Mutational analysis of an antibody Fv against succinate dehydrogenase assembly factor 2

The starting design is an antibody Fv set against succinate dehydrogenase assembly factor 2 from Teredinibacter turnerae. Nothing here rests on measurement: all structures and effects on binding are predicted.

Target: MDINRLRWASRRGMLELDLVLLPFLENHFHSLNAEDQRFFETLLECEDQDLFNWFLRKNLPDDENLRRIVTIILSHTGLQDGR

Starting design: VH: EVQLQQSGPELVKPGASVKMSCKASGYTLTLNIMHWVKQKPGQGLEWIGYIVIHNGNAKYNEKFKGKATLTSDKSSSTAYMELSSLTSEDSAVYYCARLSYDFYWGQGTLVTVSA VL: DIVMTQSPATLSVTPGDRVSLSCRASQSIRNNLHWYRQKSHESPRLLIKYASTLESGIPSRFSGSGSGSDFTLSINSVEPEDVGVYYCQNSFGSVYTFGSGTKLEIK

Structure prediction before any mutation:
């Protein structure tokens, strides 16, 4: 998936999600291995309500692959210690 | 129960500044974004901007750049707005609010600019 | 900035009428459109979120429809307590905007 399509998919329209996903895409996505890049792309297909719960409420997904990429994103965006 | 508690009304003179507060309680998210909204008497709602409480990052409506300054205190979950160089056009009720996903409004802070 | 255009500016109705309020965005905001009613001397009250989701505690005579750039708030049978100003609000992106409002009056 090219970077412009990733930016489009990462821009959710919900400000909280945009402040999580867009900085991660611009600053860290390209440092991911190919498998984790695919997990990121799969994550972008999820609904905003699920993404909000996972990132803003730290209610991690049950799916092992989604849980992995969500955990990586949280570690890079400084949200692990957000209150 | 989430509450947004705003500071009390202000009567100020033209040319002065005023700083108001909005304390969020009963609420924890990894990002806490507070929006500010202006409403002049008998008029509509104008979005001023937002602040991310935990890191102080703010974005402003162009109309309010230079007029409004948003700051925050992470430890008290409090957002602040300062209005500078006050004129009669700044007389309004100012709300803090959550404007996406979860929706809450403060009770408003009345600012009256009078000679 | 995304301009939100509300119409009509004022709507005078009789109790029991079915009414529709329009909100149009200057570009697509997907479903990121919310409806409020504001009564005199009160904070705005959320009615509908994300175009069509009725907020808890709001009577079922209120409904929302539309997506993209054209949105409608409907009141199936207007009651006297529905008097107030109705605002639409865009939450798409980092710059939020409000419509200019529709004042609902009872004849």
């Amino acid at each position: 998936m090219d970077i412009n399509r990733l930016r489009w998919a990462s821009r959710r329209g919900m400000l909280e999600l945009d402040l999580v996903l867009l900085p991660f895409l611009e600053n860290h996505f390209h440092s991911l291995n190919a498998e984790d890049q695919r997990f990121f792309e799969t994550l972008l297909e999820c609904e905003d309500q699920d993404l909000f719960n996972w990132f803003l409420r730290k209610n991690l997904p049950d799916d092992e692959n989604l849980r992995r990429i969500v955990t990586i994103i949280l570690s890079h965006t400084g949200l692990q210690d957000g209150r | 129960e989430v509450q947004l508690q705003q500071s009390g009304p202000e009567l100020v003179k033209p040319g002065a500044s005023v700083k108001m507060s909005c304390k969020a309680s009963g609420y924890t998210l990894t990002l806490n974004i507070m929006h500010w909204v202006k409403q002049k008497p008998g008029q509509g709602l104008e979005w001023i901007g937002y602040i991310v409480i935990h890191n102080g990052n703010a974005k402003y409506n162009e109309k309010f750049k230079g007029k409004a300054t948003l700051t925050s205190d992470k430890s008290s979950s409090t957002a602040y707005m300062e209005l500078s160089s006050l004129t009669s056009e700044d007389s309004a009720v100012y709300y803090c609010a959550r404007l996406s996903y979860d929706f809450y409004w403060g009770q408003g802070t009345l600012v009256t600019v009078s000679a | 900035d995304i301009v939100m255009t509300q119409s009509p500016a004022t709507l005078s109705v009789t109790p029991g009428d079915r009414v529709s309020l329009s909100c149009r965005a200057s570009q697509s905001i997907r479903n990121n459109l919310h409806w409020y009613r504001q009564k005199s001397h009160e904070s705005p009250r959320l009615l509908i979120k994300y175009a069509s989701t009725l907020e808890s505690g709001i009577p079922s005579r209120f409904s929302g429809s539309g997506s993209g750039s054209d949105f409608t708030l409907s009141i199936n049978s207007v009651e006297p307590e529905d008097v107030g100003v109705y605002y639409c609000q865009n939450s798409f992106g980092s710059v939020y905007t409000f419509g200019s409002g529709t004042k609902l009056e009872i004849k």

Numbering is sequential along each chain. Binder residues are marked heavy or light, and unmarked residues belong to the target. Heavy CDR-H1 lies across E16, L19, F52, L56 and L79, while CDR-H3 binds E16 through heavy R98 and heavy S100 and rests heavy Y101 against M14, F52 and R57. The light chain meets W8, G13 and M14. Each step mutates the parent, the best design so far.

The first step combines heavy L29A, light R30W and light G93A. The original residues respectively pack against F52, L56 and R57, rest on W8, and form a backbone hydrogen bond with G13. The predicted change in binding is a decrease. The variant cannot be placed reliably on the target. Shortening the leucine may sacrifice hydrophobic contact, but any of the mutations could be responsible.

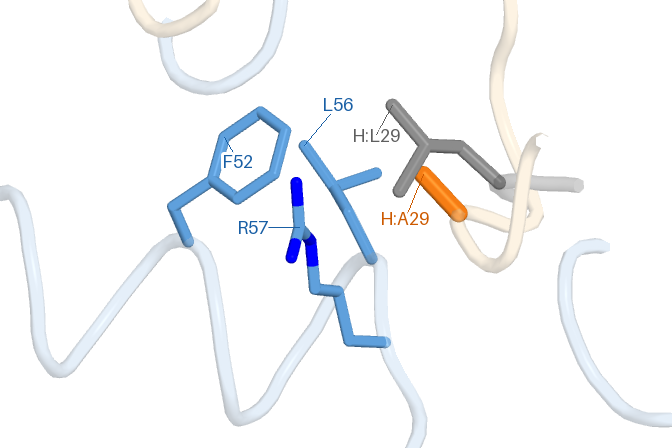
Heavy L29A beside F52, L56 and R57, with the old side chain gray, the new one orange and target residues blue. Throughout, dashed lines are the polar contacts of just the one model drawn; the description keeps to bonds found in a majority of the models.

Light R30K and light Y96P replace the arginine on W8 and a tyrosine that grazes L15. By the model's reckoning, this variant is a stronger binder than the parent, and it takes over that role. The lysine only brushes W8 and R11 and the proline makes no lasting contact, so the contacts do not explain the gain.

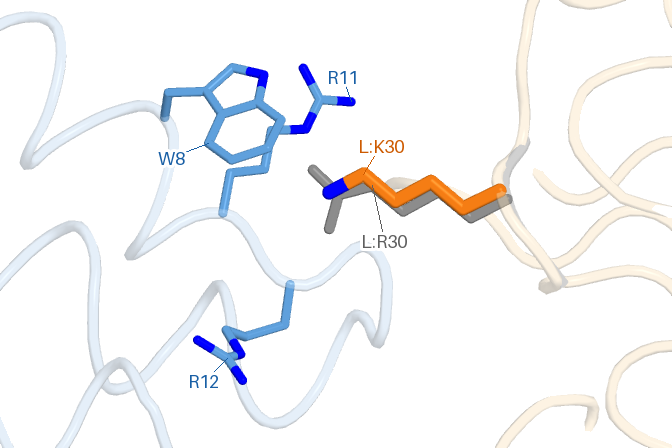
Light R30K near W8, R11 and R12.

Heavy T30P is paired with light S52T. Heavy T30 hydrogen-bonds to the backbones of F55 and L56 and packs against L56, K58 and L79; light S52 has no stable contact. The prediction is a worse binder. Proline, lacking both a hydroxyl and an amide hydrogen, loses those bonds and only skims L56 and L79, although this does not establish the cause.

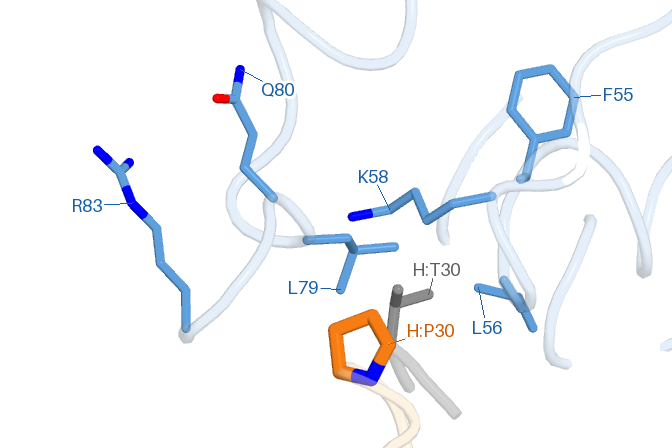
Heavy T30P with F55, L56, K58 and L79.

Heavy T28S and heavy F103Y alter a threonine that grazes L56 and a phenylalanine with no lasting contact. With these mutations, the complex is predicted to be more stable, and both are kept. Neither gains a contact, so the effect is probably indirect. Elsewhere, heavy S100 meets M14, light K30 bonds to the W8 backbone and light N32 packs on G13, while the salt bridges from heavy R98 to E16 and heavy D102 to R57 disappear.

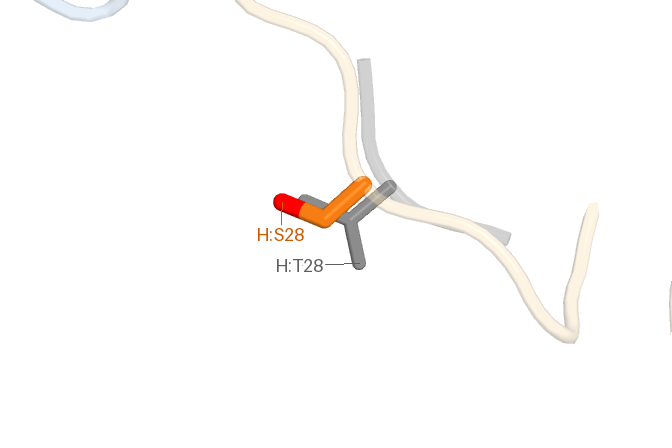
Heavy T28S, with no target residue close enough to be drawn.

Next come heavy H54Y and heavy S100T. The histidine lightly touches Q80, and the serine packs on M14 and hydrogen-bonds to E16. The variant is expected to bind far less tightly. The threonine retains both interactions and the tyrosine gains D81 and R83, but light Y50 loses a hydrogen bond to D48 and heavy Y101 leaves R57. Added bulk may shift the Fv.

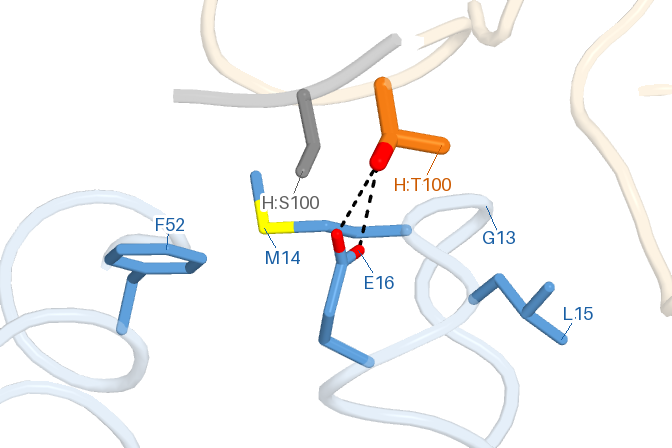
Heavy S100T beside M14, L15 and E16.

Heavy S100M and heavy Y101F change the same serine and its neighbor, which contacts M14, Q49, F52, N53 and R57 and hydrogen-bonds to N53. Predicted binding falls sharply, and no dependable pose emerges. Both hydroxyls are gone, and methionine may be too large for the space beside E16.

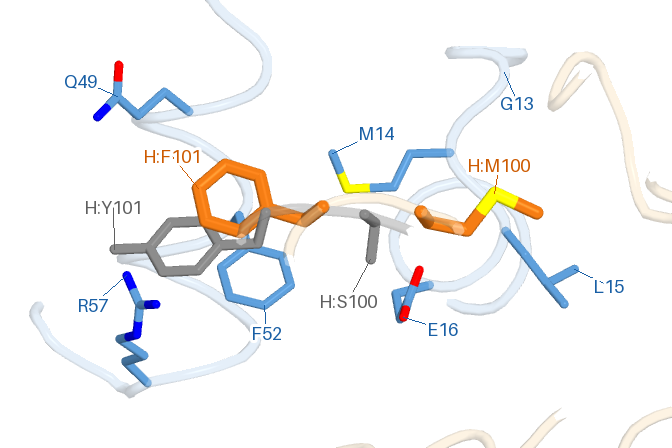
Heavy S100M and heavy Y101F near M14, E16, Q49, F52 and R57.

Heavy S28K and light S91F replace a serine at the edge of L56 and another that hydrogen-bonds to the G13 backbone. The model makes this a much weaker binder than the parent. The lysine brushes L56 and R83, while the phenylalanine gives up G13 for L15. Light N32 also leaves G13 and light Y50 loses its D48 bond, suggesting that the ring pushes the light chain away.

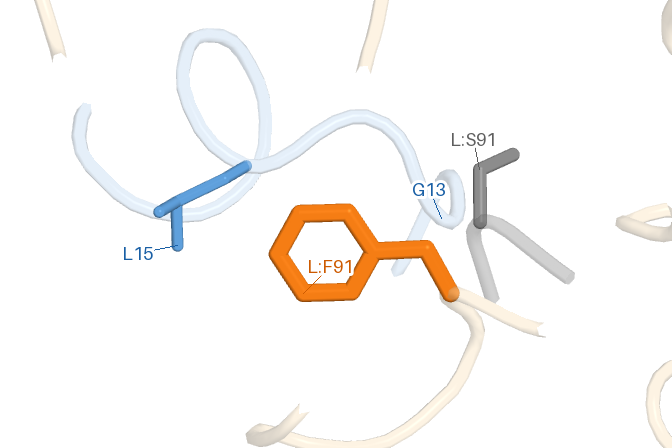
Light S91F beside G13 and L15.

Heavy Y101F is then combined with heavy L29S, affecting the tyrosine bonded to N53 and the leucine against F52, L56 and R57. The result is a far worse predicted binder. The phenylalanine preserves the packing but not the hydrogen bond, and the serine reaches only F52. Either loss could matter, though both shortenings of heavy L29 now coincide with weaker predictions.

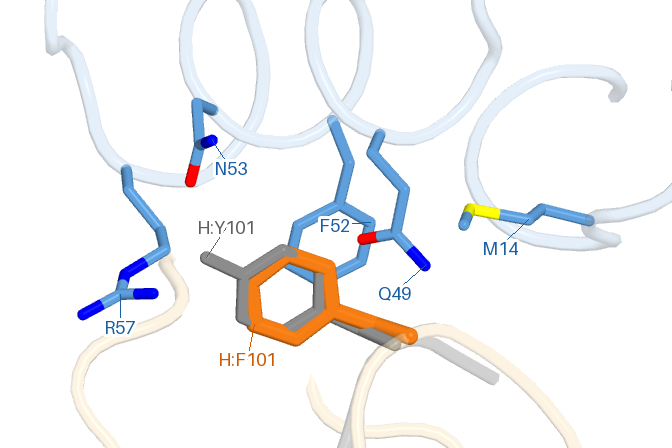
Heavy Y101F among M14, Q49, F52, N53 and R57.

Heavy Y50F and light N32I modify residues that pack on L15 and G13, respectively. The modelled complex becomes less stable. Both replacements keep their partners, leaving no evident explanation beyond the removal of polar groups.

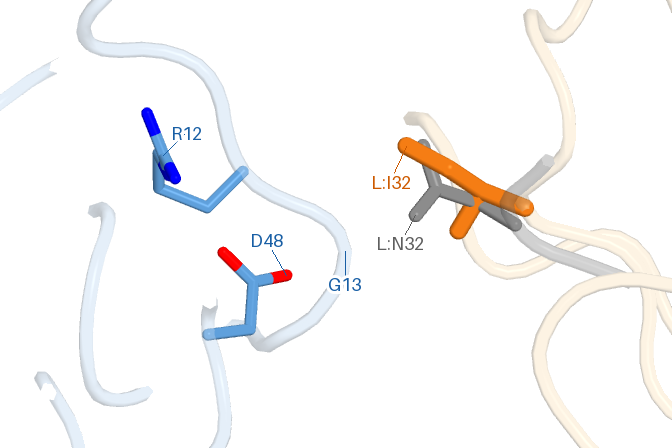
Light N32I near R12, G13 and D48.

Heavy T30P and light S52T return together with heavy S28T. Heavy T30 still holds the F55 and L56 backbones, heavy S28 grazes L56, and light S52 lacks a contact. The variant is expected to bind about as tightly, and the parent stands. The proline packs on L56 and L79, and the heavy R98 salt bridge reappears, so the threonine's bonds seem dispensable. This variant differs from that of the third step only by heavy F103Y, which points to a benefit from that tyrosine.

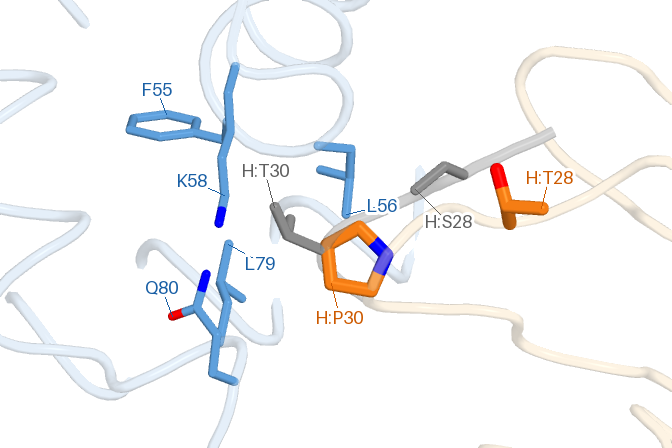
Heavy T30P and heavy S28T near F55, L56, K58 and L79.

Heavy R98V, light Y50F and light S94N replace an arginine that here only grazes F52, a tyrosine that packs on M14 and hydrogen-bonds to D48, and a serine that brushes L15. The predicted change is a large decrease in binding. The valine loses touch with the target, the phenylalanine retains only M14, and the asparagine skims L15 and D18. Leaving D48 without its hydrogen-bond donor is a plausible contributor, as is removing the positive charge near E16.

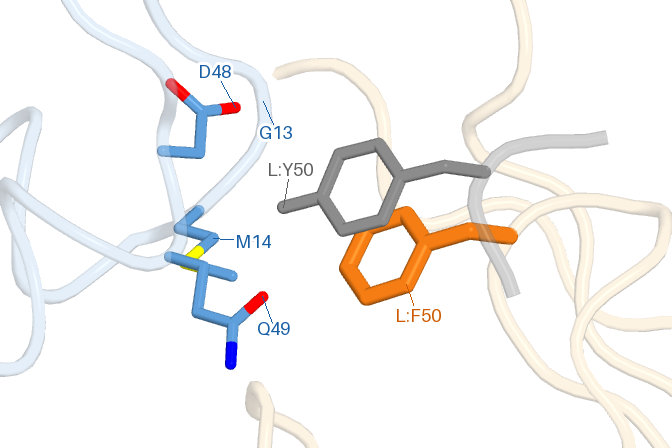
Light Y50F beside M14, D48 and Q49.

Heavy I33R, heavy Y50T and heavy S100G act on residues that together cover M14, L15 and E16. By the model's reckoning, the variant is much weaker than the parent, and its placement is uncertain. Although arginine could in principle pair with E16, the set probably strips L15 of hydrophobic cover and removes the serine's hydrogen bond.

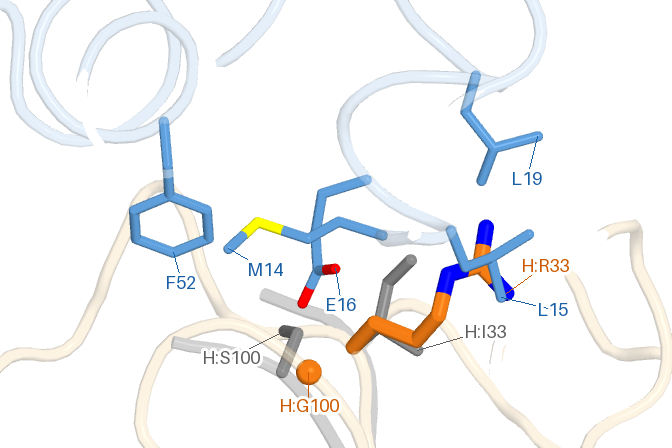
Heavy I33R and heavy S100G, laid onto the parent's pose, near M14, L15, E16 and L19.

Heavy T30P is now joined by heavy V52I and light V95P. The threonine bonds to the F55 and L56 backbones, whereas neither valine has a lasting contact. The prediction is a better binder, which becomes the parent. Heavy P30 packs on L56 and L79, heavy I52 just reaches L19, and heavy R98 again pairs with E16. Light P95 stays off the target but may stiffen CDR-L3 alongside light P96.

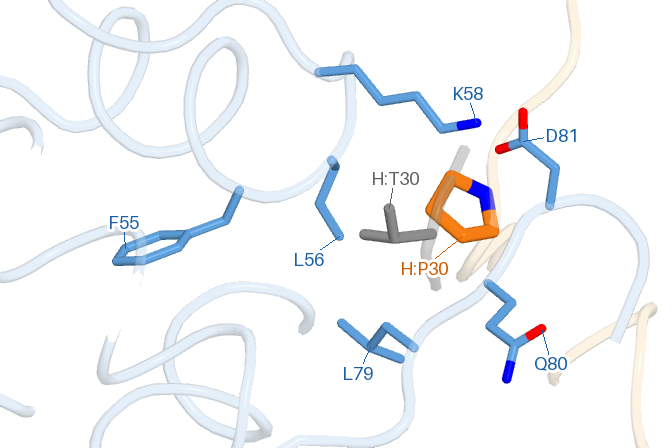
Heavy T30P with F55, L56, K58 and L79.

Heavy P30T, heavy I52V and light K30R are reversions, removing the proline on L56 and L79, the isoleucine near L19, and the lysine bonded to the W8 and R11 backbones. The complex is predicted to be about as stable as before, so the parent is retained. The threonine recovers its bonds, the valine loses L19, and the arginine matches the lysine's contacts. This indirectly suggests light V95P as the source of the preceding gain.

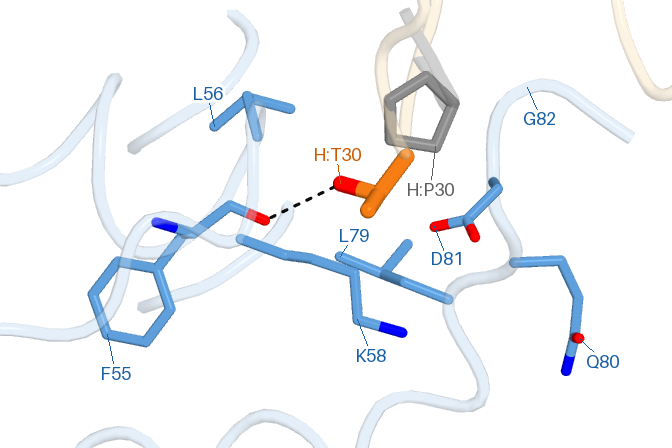
Heavy P30T with F55, L56, K58 and L79.

Heavy S28Y, light S28M and light Y50D replace a serine without stable contacts, a serine grazing W8, and the tyrosine bonded to D48. The variant is expected to bind far less tightly. The first two add no contacts, the aspartate loses D48, and heavy Y101 loses its hydrogen bonds to Q49 and N53. Repulsion between the two aspartates is likely, although the phenylalanine result suggests that losing the hydroxyl may itself be costly.

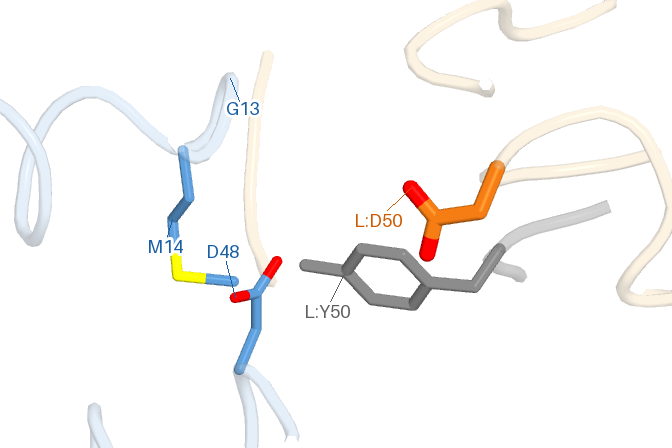
Light Y50D near G13, M14 and D48.

The best design comes from the thirteenth step and is predicted to bind far better than the start, with a confidently modelled interface. It carries heavy T28S, T30P, V52I and F103Y, and light R30K, V95P and Y96P.

Final design: VH: EVQLQQSGPELVKPGASVKMSCKASGYSLPLNIMHWVKQKPGQGLEWIGYIIIHNGNAKYNEKFKGKATLTSDKSSSTAYMELSSLTSEDSAVYYCARLSYDYYWGQGTLVTVSA VL: DIVMTQSPATLSVTPGDRVSLSCRASQSIKNNLHWYRQKSHESPRLLIKYASTLESGIPSRFSGSGSGSDFTLSINSVEPEDVGVYYCQNSFGSPPTFGSGTKLEIK

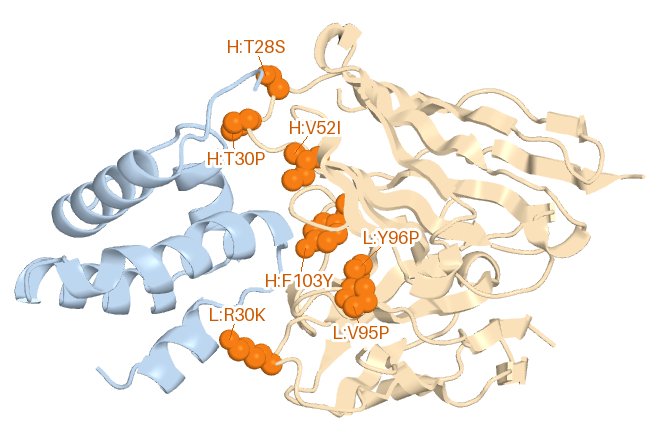
The final complex, with the target pale blue, the binder pale orange and side chains that differ from the start as orange spheres.

Since mutations came in groups, individual preferences remain inferences. The predictions favor hydrophobic side chains at heavy L29, L31 and I33, covering F52, L56, L19 and L15, with heavy Y50 also on L15. They favor small polar residues at heavy S100 and light S91, facing E16 and G13, and tyrosines at heavy Y101 and light Y50, hydrogen-bonding to N53 and D48. Light N32 supports G13, and heavy R98 pairs intermittently with E16. Heavy position 30 accepts threonine or proline, and light position 30 lysine or arginine. They disfavor enlarging the two serines, trimming the hydrophobic cover, removing tyrosine hydroxyls or placing an acid opposite D48. The predicted gains come from preserving this core while adjusting residues at its margin or behind it.